A minibinder for a Bacteroidota GLPGLI family protein

The starting design is a helical minibinder of 66 residues, set against a GLPGLI family protein from Bacteroidota.

Target: MNKTLISLTIVAFATINQVKAQTDHIEHKVTLQQKSTKELKDIERAKAWLAHSVEDDLNKANGLAENTNEEAEGGRKQIYADKYIAYKNDAFEVGMEGKMTLKAFQKKWSKDFDCQYAGIGFGCLVPISDYGLIKVSRCIFTKKVGLTYVFETTITDTDAKIGYKRDIKVVPSGKAYLIEDVLEYN

Starting design: LKEEILNLVKNMKKITRREKKKALEELKKKAPKIDKKLFEIIRKIEFYYYMGGNLDQLREEVKKRL

Modelled complex:
Amino acid sequence: MNKTLISLTIVAFATINQVKAQTDHIEHKVTLQQKSTKELKDIERAKAWLAHSVEDDLNKANGLAENTNEEAEGGRKQIYADKYIAYKNDAFEVGMEGKMTLKAFQKKWSKDFDCQYAGIGFGCLVPISDYGLIKVSRCIFTKKVGLTYVFETTITDTDAKIGYKRDIKVVPSGKAYLIEDVLEYN
Amino acid sequence: LKEEILNLVKNMKKITRREKKKALEELKKKAPKIDKKLFEIIRKIEFYYYMGGNLDQLREEVKKRL
């Protein structure tokens, strides 16, 4: 009787430990898999948001898309982060009378942005204001830095048949996203 | 032309995006013929139109520079 009870106790204890270790491994694997899947879904959501937001904003701004939901207050959705707007405003003002010099601009912003791609003067997503119908013809996730997604993007003026290459940095903001940086090549 | 610029920034939240674009294009056609300072002011309003930002700050800057 005592040997049988001891054997049952040992088997039950070993079985409980084996099940616990197997359960812990499964939970760890599922947690890592859920994390990766959630991040990949968020990247795809950010990509879709970026492509749509760029097309919607530019085509509405140039009057080429119907504005069926425009409100009396202009209905403009803000797609840019405030810090980026401040940076871009300073870039736009370089060389204006009584405004920032190029050296002062670079000194102020080079810690946060790559100022060689600031697009000094006018421009941002596209370099001109009289563009045609816009399509985002390429939008490829290249990397994540902290919370920021980086997309290699081509913004195509389909009327002029010109593509503008931009690297665009996107951050989560509430349930949506904002453009945090635009690297203007040309 | 100054009155048109002031009216645009005054009414910025009261008019549609299409009306803003039309007003900006009319001002851009007029400004290059008149004054570099007015041209720079109109470009600041155009920046706000495309990029957004602080409307109160834009209004103050426009009034100050006109």
């Amino acid at each position: 009787m005592n040997k049988t009870l001891i054997s049952l106790t040992i088997v039950a204890f070993a079985t409980i430990n084996q099940v616990k270790a197997q359960t812990d491994h499964i939970e760890h694997k599922v947690t890592l898999q859920q994390k990766s899947t959630k991040e990949l879904k968020d990247i795809e959501r950010a990509k879709a948001w970026l492509a749509h937001s760029v097309e919607d904003d530019l085509n509405k701004a140039n009057g080429l898309a119907e504005n069926t939901n425009e409100e009396a207050e202009g209905g403009r959705k803000q797609i840019y982060a405030d810090k980026y707007i401040a940076y871009k405003n300073d870039a736009f003002e370089v060389g204006m009378e009584g405004k920032m010099t190029l050296k002062a601009f670079q000194k102020k912003w080079s810690k946060d942005f790559d100022c060689q791609y600031a697009g000094i003067g006018f421009g941002c997503l596209v370099p001109i204001s009289d563009y045609g119908l816009i399509k985002v013809s390429r939008c490829i996730f290249t990397k994540k830095v902290g919370l920021t997604y980086v997309f290699e993007t081509t913004i195509t003026d389909t009327d002029a048949k010109i593509g503008y290459k931009r690297d665009i940095k996107v951050v989560p903001s509430g349930k949506a996203y904002l453009i945090e940086d635009v690297l203007e090549y040309n | 032309l100054k009155e048109e610029i002031l009216n645009l920034v005054k009414n910025m939240k009261k008019i549609t995006r299409r009306e803003k674009k039309k007003a900006l294009e009319e001002l851009k056609k007029k400004a290059p013929k008149i004054d570099k300072k007015l041209f720079e002011i109109i470009r600041k309003i155009e920046f706000y139109y495309y990029m957004g930002g602080n409307l109160d700050q834009l209004r103050e800057e426009v009034k100050k520079r006109l």

The binder's third helix supplies much of the interface, with F47, Y49, Y50 and M51 lying against the target's helices and loops. From the second helix, R17 reaches toward the target's D57 and R76. Every structure and every verdict on binding here is computed, and none is measured.

Each variant is built on the best design so far, the working design, and compared with it. Swaps are always in the binder, and the partners they touch belong to the target.

We begin with R18E, at an arginine that only grazes the target's G63. The variant ranks worse. Glutamate finds no steady partner, the pose shifts, and the binder's R17 loses its salt bridge to D57, so the cost may be indirect.

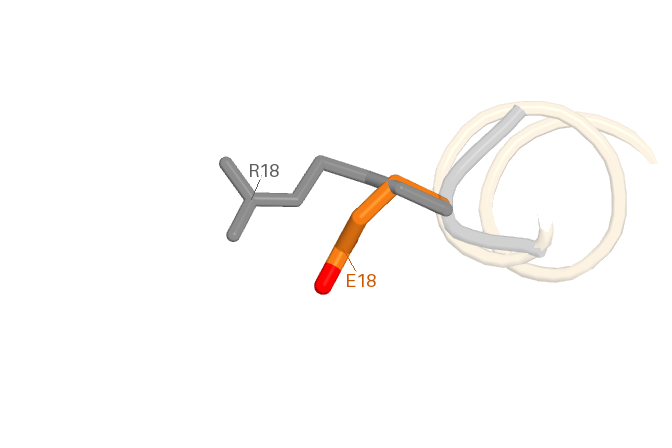
R18E, with the old binder laid onto the new pose and no target residue near enough to draw; close-ups show old side chains gray, new ones orange and target residues blue. Each close-up shows one of several predicted models, with close polar atoms joined by dashes; some don't hold up in repeat predictions, and the text doesn't count them.

R17K changes the arginine that forms that salt bridge, hydrogen bonds to D57's backbone and rests against K60, A61 and R76. Predicted binding is impaired. The pose shifts again, and lysine packs only on A61 while remaining near the positive R76. It seems to keep the repulsion without the compensating bonds.

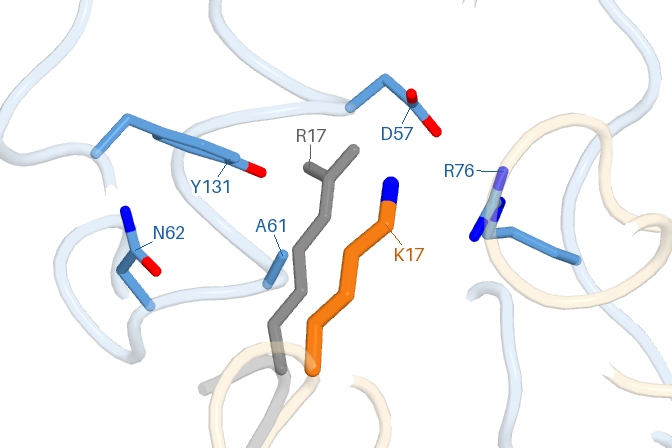
R17K, with the old binder laid onto the new pose, near target D57, A61 and R76.

M51L replaces a methionine nestled among the target's Y80, Y84, K88 and C124. This is a poorer predicted binder. Leucine loses Y84, perhaps because its branched tip fits less readily than a flexible chain.

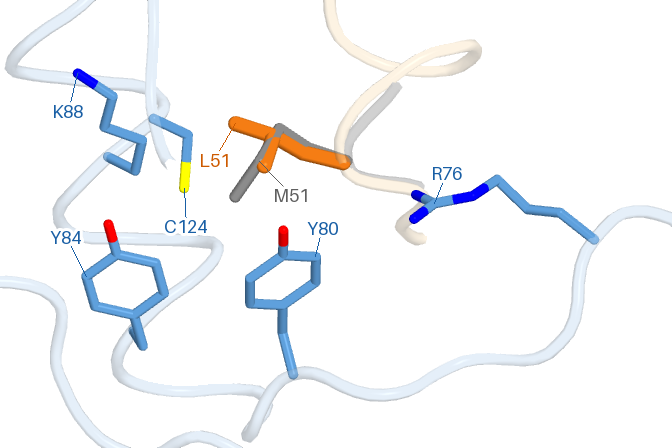
M51L with target Y80, Y84, K88 and C124.

T16S trims a loop threonine that leans on the target's E70. The ranking hardly moves, and the swap is left behind. Serine makes no steady contact, suggesting that the lost packing matters little.

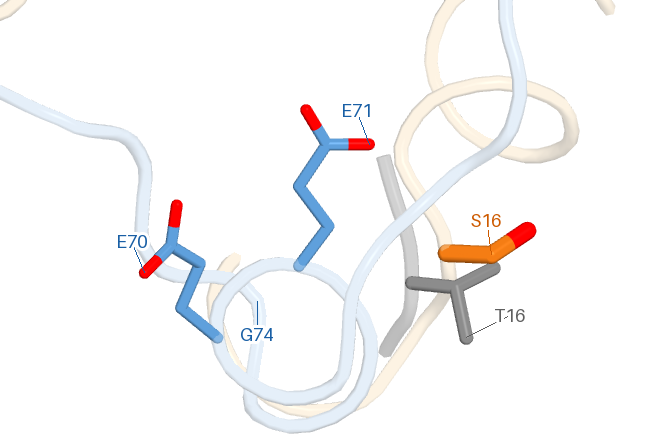
T16S with target E70, E71 and G74.

Y49H alters a tyrosine that packs on the target's A61, hydrogen bonds to its backbone, and bonds to R76 through its own backbone. The variant ranks far better and becomes the working design. Histidine makes the same contacts, while the binder's K13 gains backbone hydrogen bonds with E70 and E71. The smaller ring may let the binder settle differently, though the local contacts do not explain the gain.

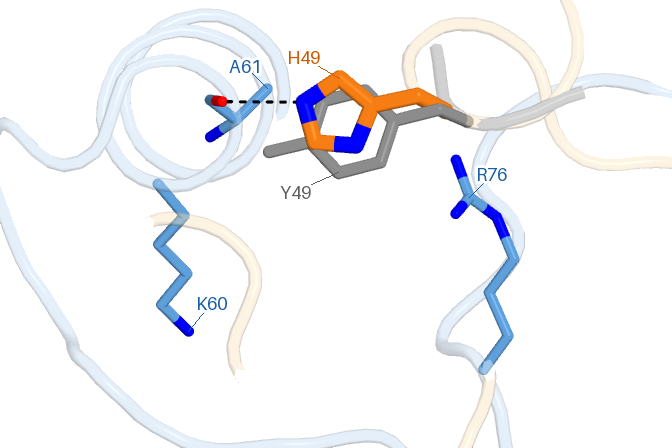
Y49H with target K60, A61 and R76.

F47H changes a ring lying against the target's K88, N89 and F92. Predicted binding is about the same, so phenylalanine stays. Histidine still packs on K88 and F92 and hydrogen bonds to N89, a gain possibly offset by polar contacts lost elsewhere.

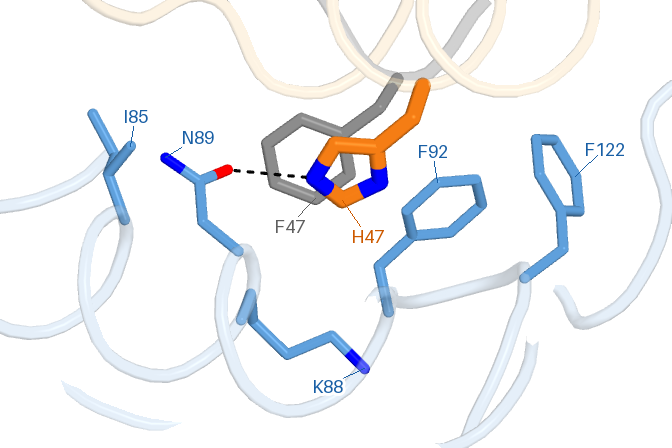
F47H with target K88, N89 and F92.

E46S shortens a glutamate that, in this working design, just brushes the target's S129. It ranks far worse. No reliable pose emerges, so there are no new contacts to interpret, and so light a touch does not explain the drop.

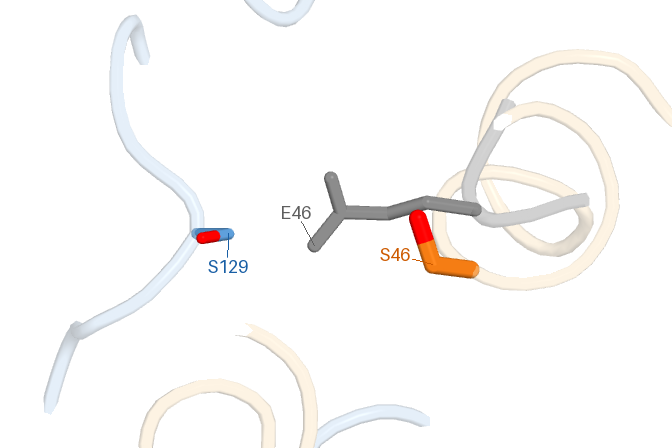
E46S with target S129.

R17D reverses the charge of the arginine that pairs with the target's D57 and packs on K60 and A61. The swap is predicted to improve binding and joins H49 in the working design. Aspartate forms a salt bridge with R76, hydrogen bonds to N67, and still packs on K60 and A61. A negative charge plausibly suits a site flanked by lysine and arginine.

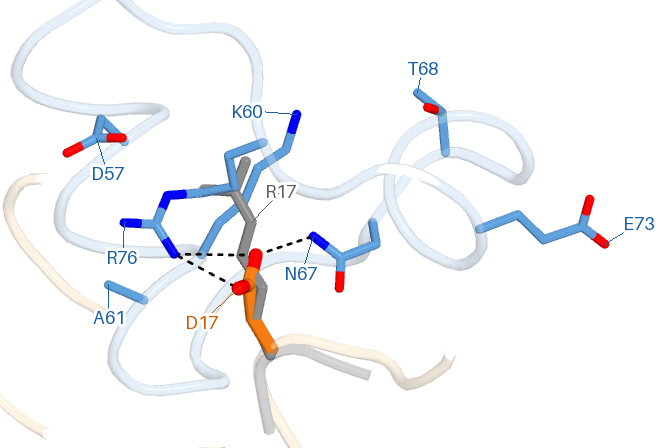
R17D with target D57, K60, A61, N67 and R76.

M51I revisits the methionine, now touching the target's Y80, Y84, I85, K88 and C124. The variant ranks about level, and methionine remains. Isoleucine holds Y80, I85 and C124. It loses Y84 just as leucine does, so that contact alone is unlikely to explain leucine's result.

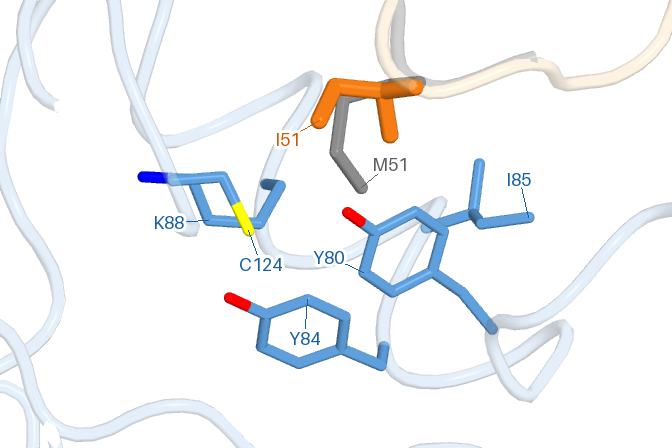
M51I with target Y80, Y84, I85, K88 and C124.

D17L puts a hydrophobic side chain in place of the aspartate bonded to the target's N67 and R76. The result is a poorer predicted binder. Leucine rests on K60 and R76, but the salt bridge and hydrogen bonds are gone, and packing apparently cannot replace them.

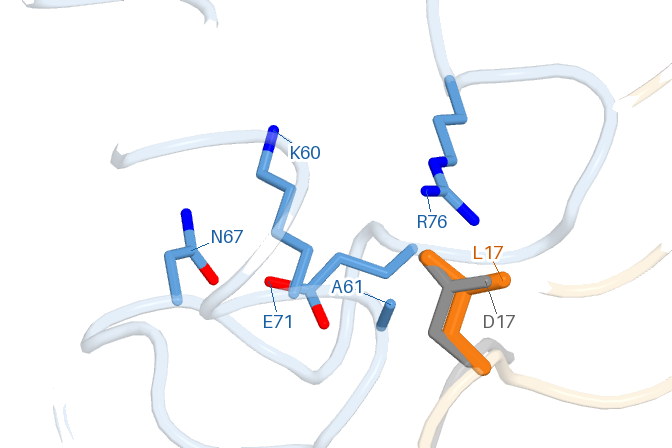
D17L with target K60, N67 and R76.

G53I adds a side chain to a loop glycine at the fringe of the target's I85. Predicted binding suffers badly. Isoleucine does pack on I85, but the binder's K13, I15 and D17 lose contacts. The loop may need glycine's small size or backbone freedom.

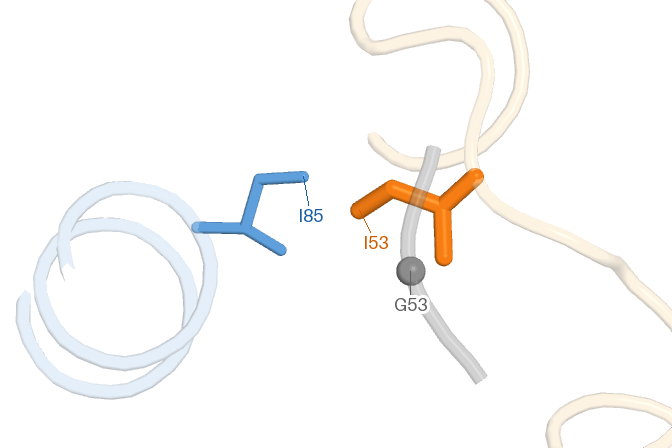
G53I with target I85.

D17I and E40R come together, replacing the aspartate that engages N67 and R76 and a glutamate that scarcely meets the target's M96. The pair ranks far worse. Isoleucine packs on A61 and R76 and makes a backbone hydrogen bond with E71, while arginine lies against M96. Losing aspartate's bonds probably contributes, but the two effects cannot be separated.

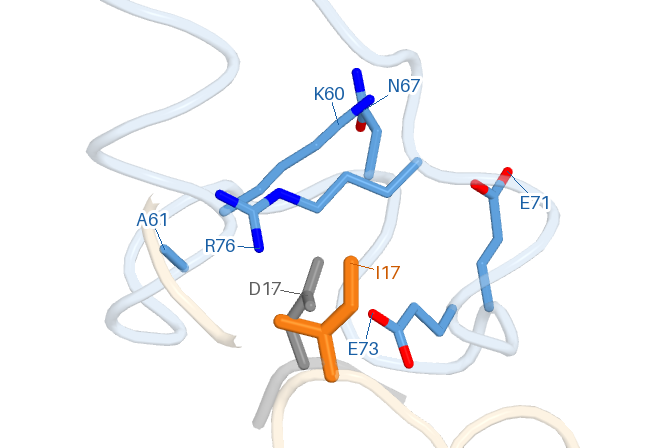
D17I with target A61, N67, E71 and R76.

H49Y restores tyrosine where histidine contacts the target's A61 and R76, this time with the binder's D17 present. It is a much poorer predicted binder. The local contacts are again unchanged, but D17 loses its packing on K60 and A61. This supports the idea that ring size here affects how neighboring parts of the binder sit.

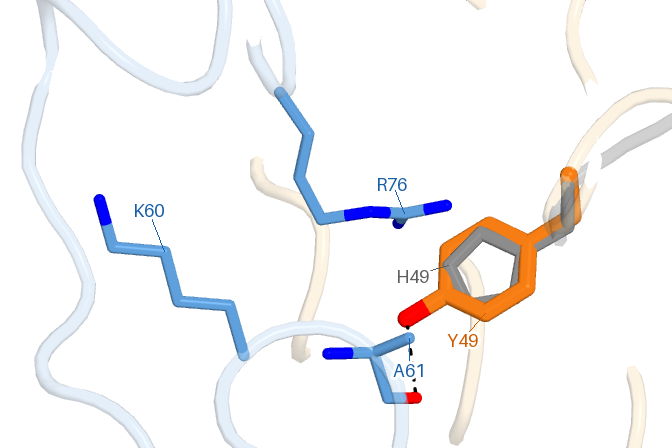
H49Y with target K60, A61 and R76.

I42V and F47H pair a third-helix isoleucine that has no steady partner with the phenylalanine touching the target's K88, N89, F92 and F122. The variant ranks better, and both swaps enter the working design. Valine also stays clear of the target, while histidine packs on K88 and F92 and hydrogen bonds to N89. The binder's R65 gains a salt bridge to E93. Since F47H alone is neutral in an earlier background and I42V is never tried alone, neither can take the credit.

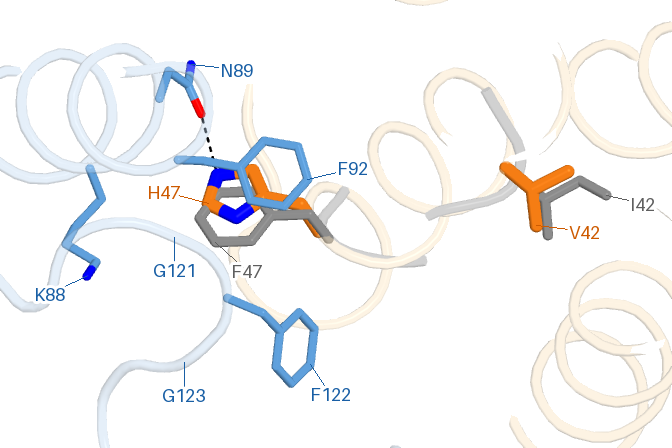
I42V and F47H with target K88, N89, F92 and F122.

R65L removes that fourth-helix arginine, which pairs with the target's E93 but also sits near the positive K99. The ranking is essentially unchanged, and arginine is kept. Leucine has no steady contact, so perhaps the lost attraction and repulsion cancel.

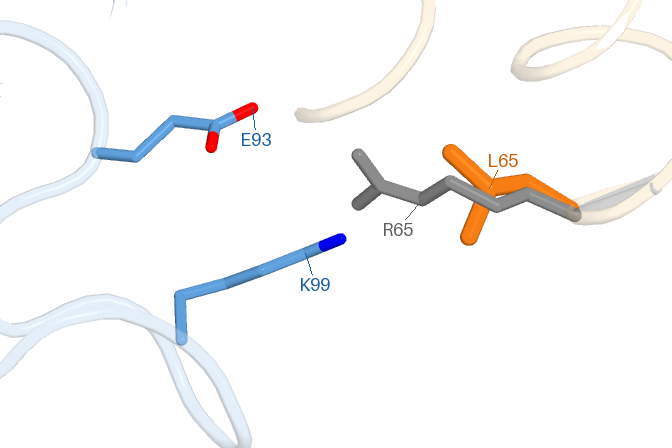
R65L with target E93 and K99.

D17L returns alongside H47W, changing the aspartate at N67 and R76 and the histidine at K88, N89 and F92. Together they are predicted to impair binding severely. Leucine touches K60, E71 and R76 without polar bonds. Tryptophan keeps histidine's partners and adds F122 and G123. That wider contact does not rescue a variant carrying D17L, though tryptophan's own effect is unknown.

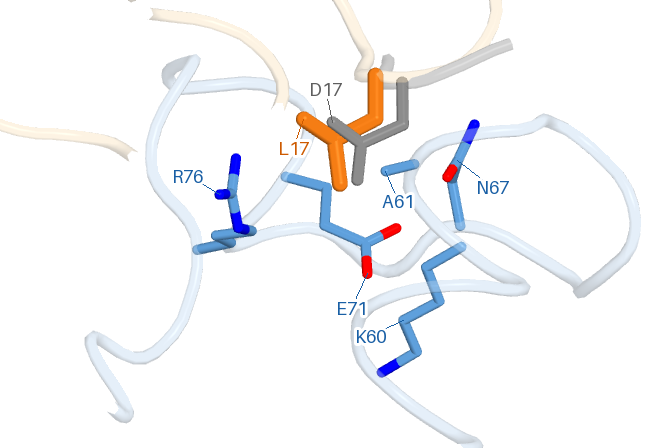
D17L with target K60, N67, E71 and R76.

K20R and E46D both preserve charge. The lysine only skims the target's G75, while the glutamate now packs on F122 and hydrogen bonds to S129. The variant ranks worse. Arginine sits near the like-charged R76, and the shorter aspartate hardly reaches S129. Either repulsion or lost reach could be responsible.

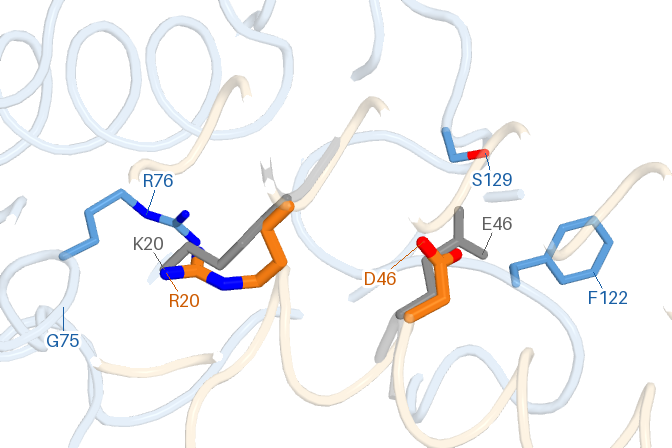
K20R and E46D with target G75, R76, F122 and S129.

K44E and Y50F change a lysine that packs on the target's F92 and pairs with E93, and a tyrosine that lies among A61, F122, S129 and Y131, hydrogen bonding to N62 and the S129 backbone. Predicted binding weakens. Glutamate touches M96 but faces the negative E93. Phenylalanine keeps much of the packing, trading F122 for C124, yet loses the bonds to N62 and S129. Both changes are plausible causes.

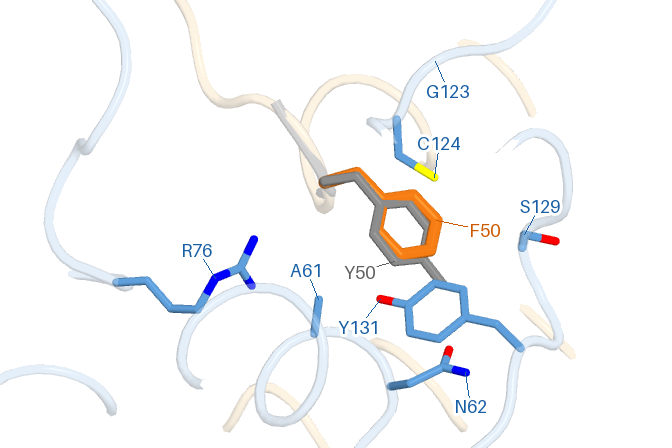
Y50F with target A61, N62, S129 and Y131.

The best design overall carries R17D, I42V, F47H and Y49H. It ranks far better than the start, with a confidently predicted interface.

Final design: LKEEILNLVKNMKKITDREKKKALEELKKKAPKIDKKLFEIVRKIEHYHYMGGNLDQLREEVKKRL

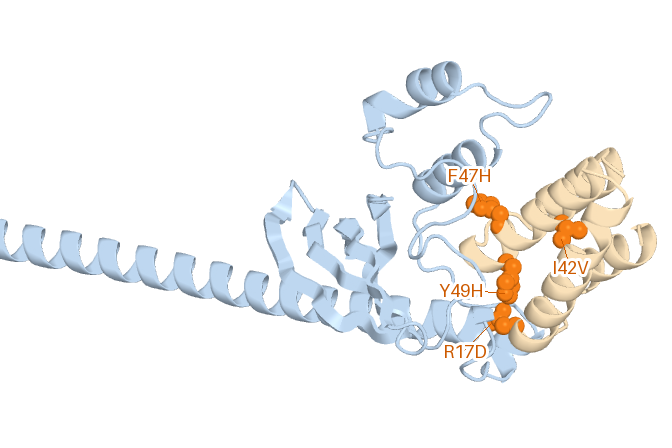
The final complex, with the target pale blue, the binder pale orange and the side chains that differ from the start as orange spheres.

So what does this target want from a binder? The predictions most clearly favor histidine over tyrosine at binder position 49, beside the target's A61 and R76, and aspartate at 17, where it can engage R76 and N67. They favor keeping the long glutamate at 46 near F122 and S129, and glycine at 53. At 51, methionine or isoleucine suits the patch around Y80 and C124.

Evidence from paired swaps is less certain, but supports histidine at 47 together with valine at 42, a lysine at 44 facing the target's E93, and a tyrosine at 50 that both packs and hydrogen bonds. Binder positions 16 and 65 tolerate the swaps tried.

The predictions argue against positive or hydrophobic side chains at 17, glutamate at 18, shorter side chains at 46, leucine at 51 and bulk at 53. Around the target's R76, they favor compact polar side chains and a matching opposite charge.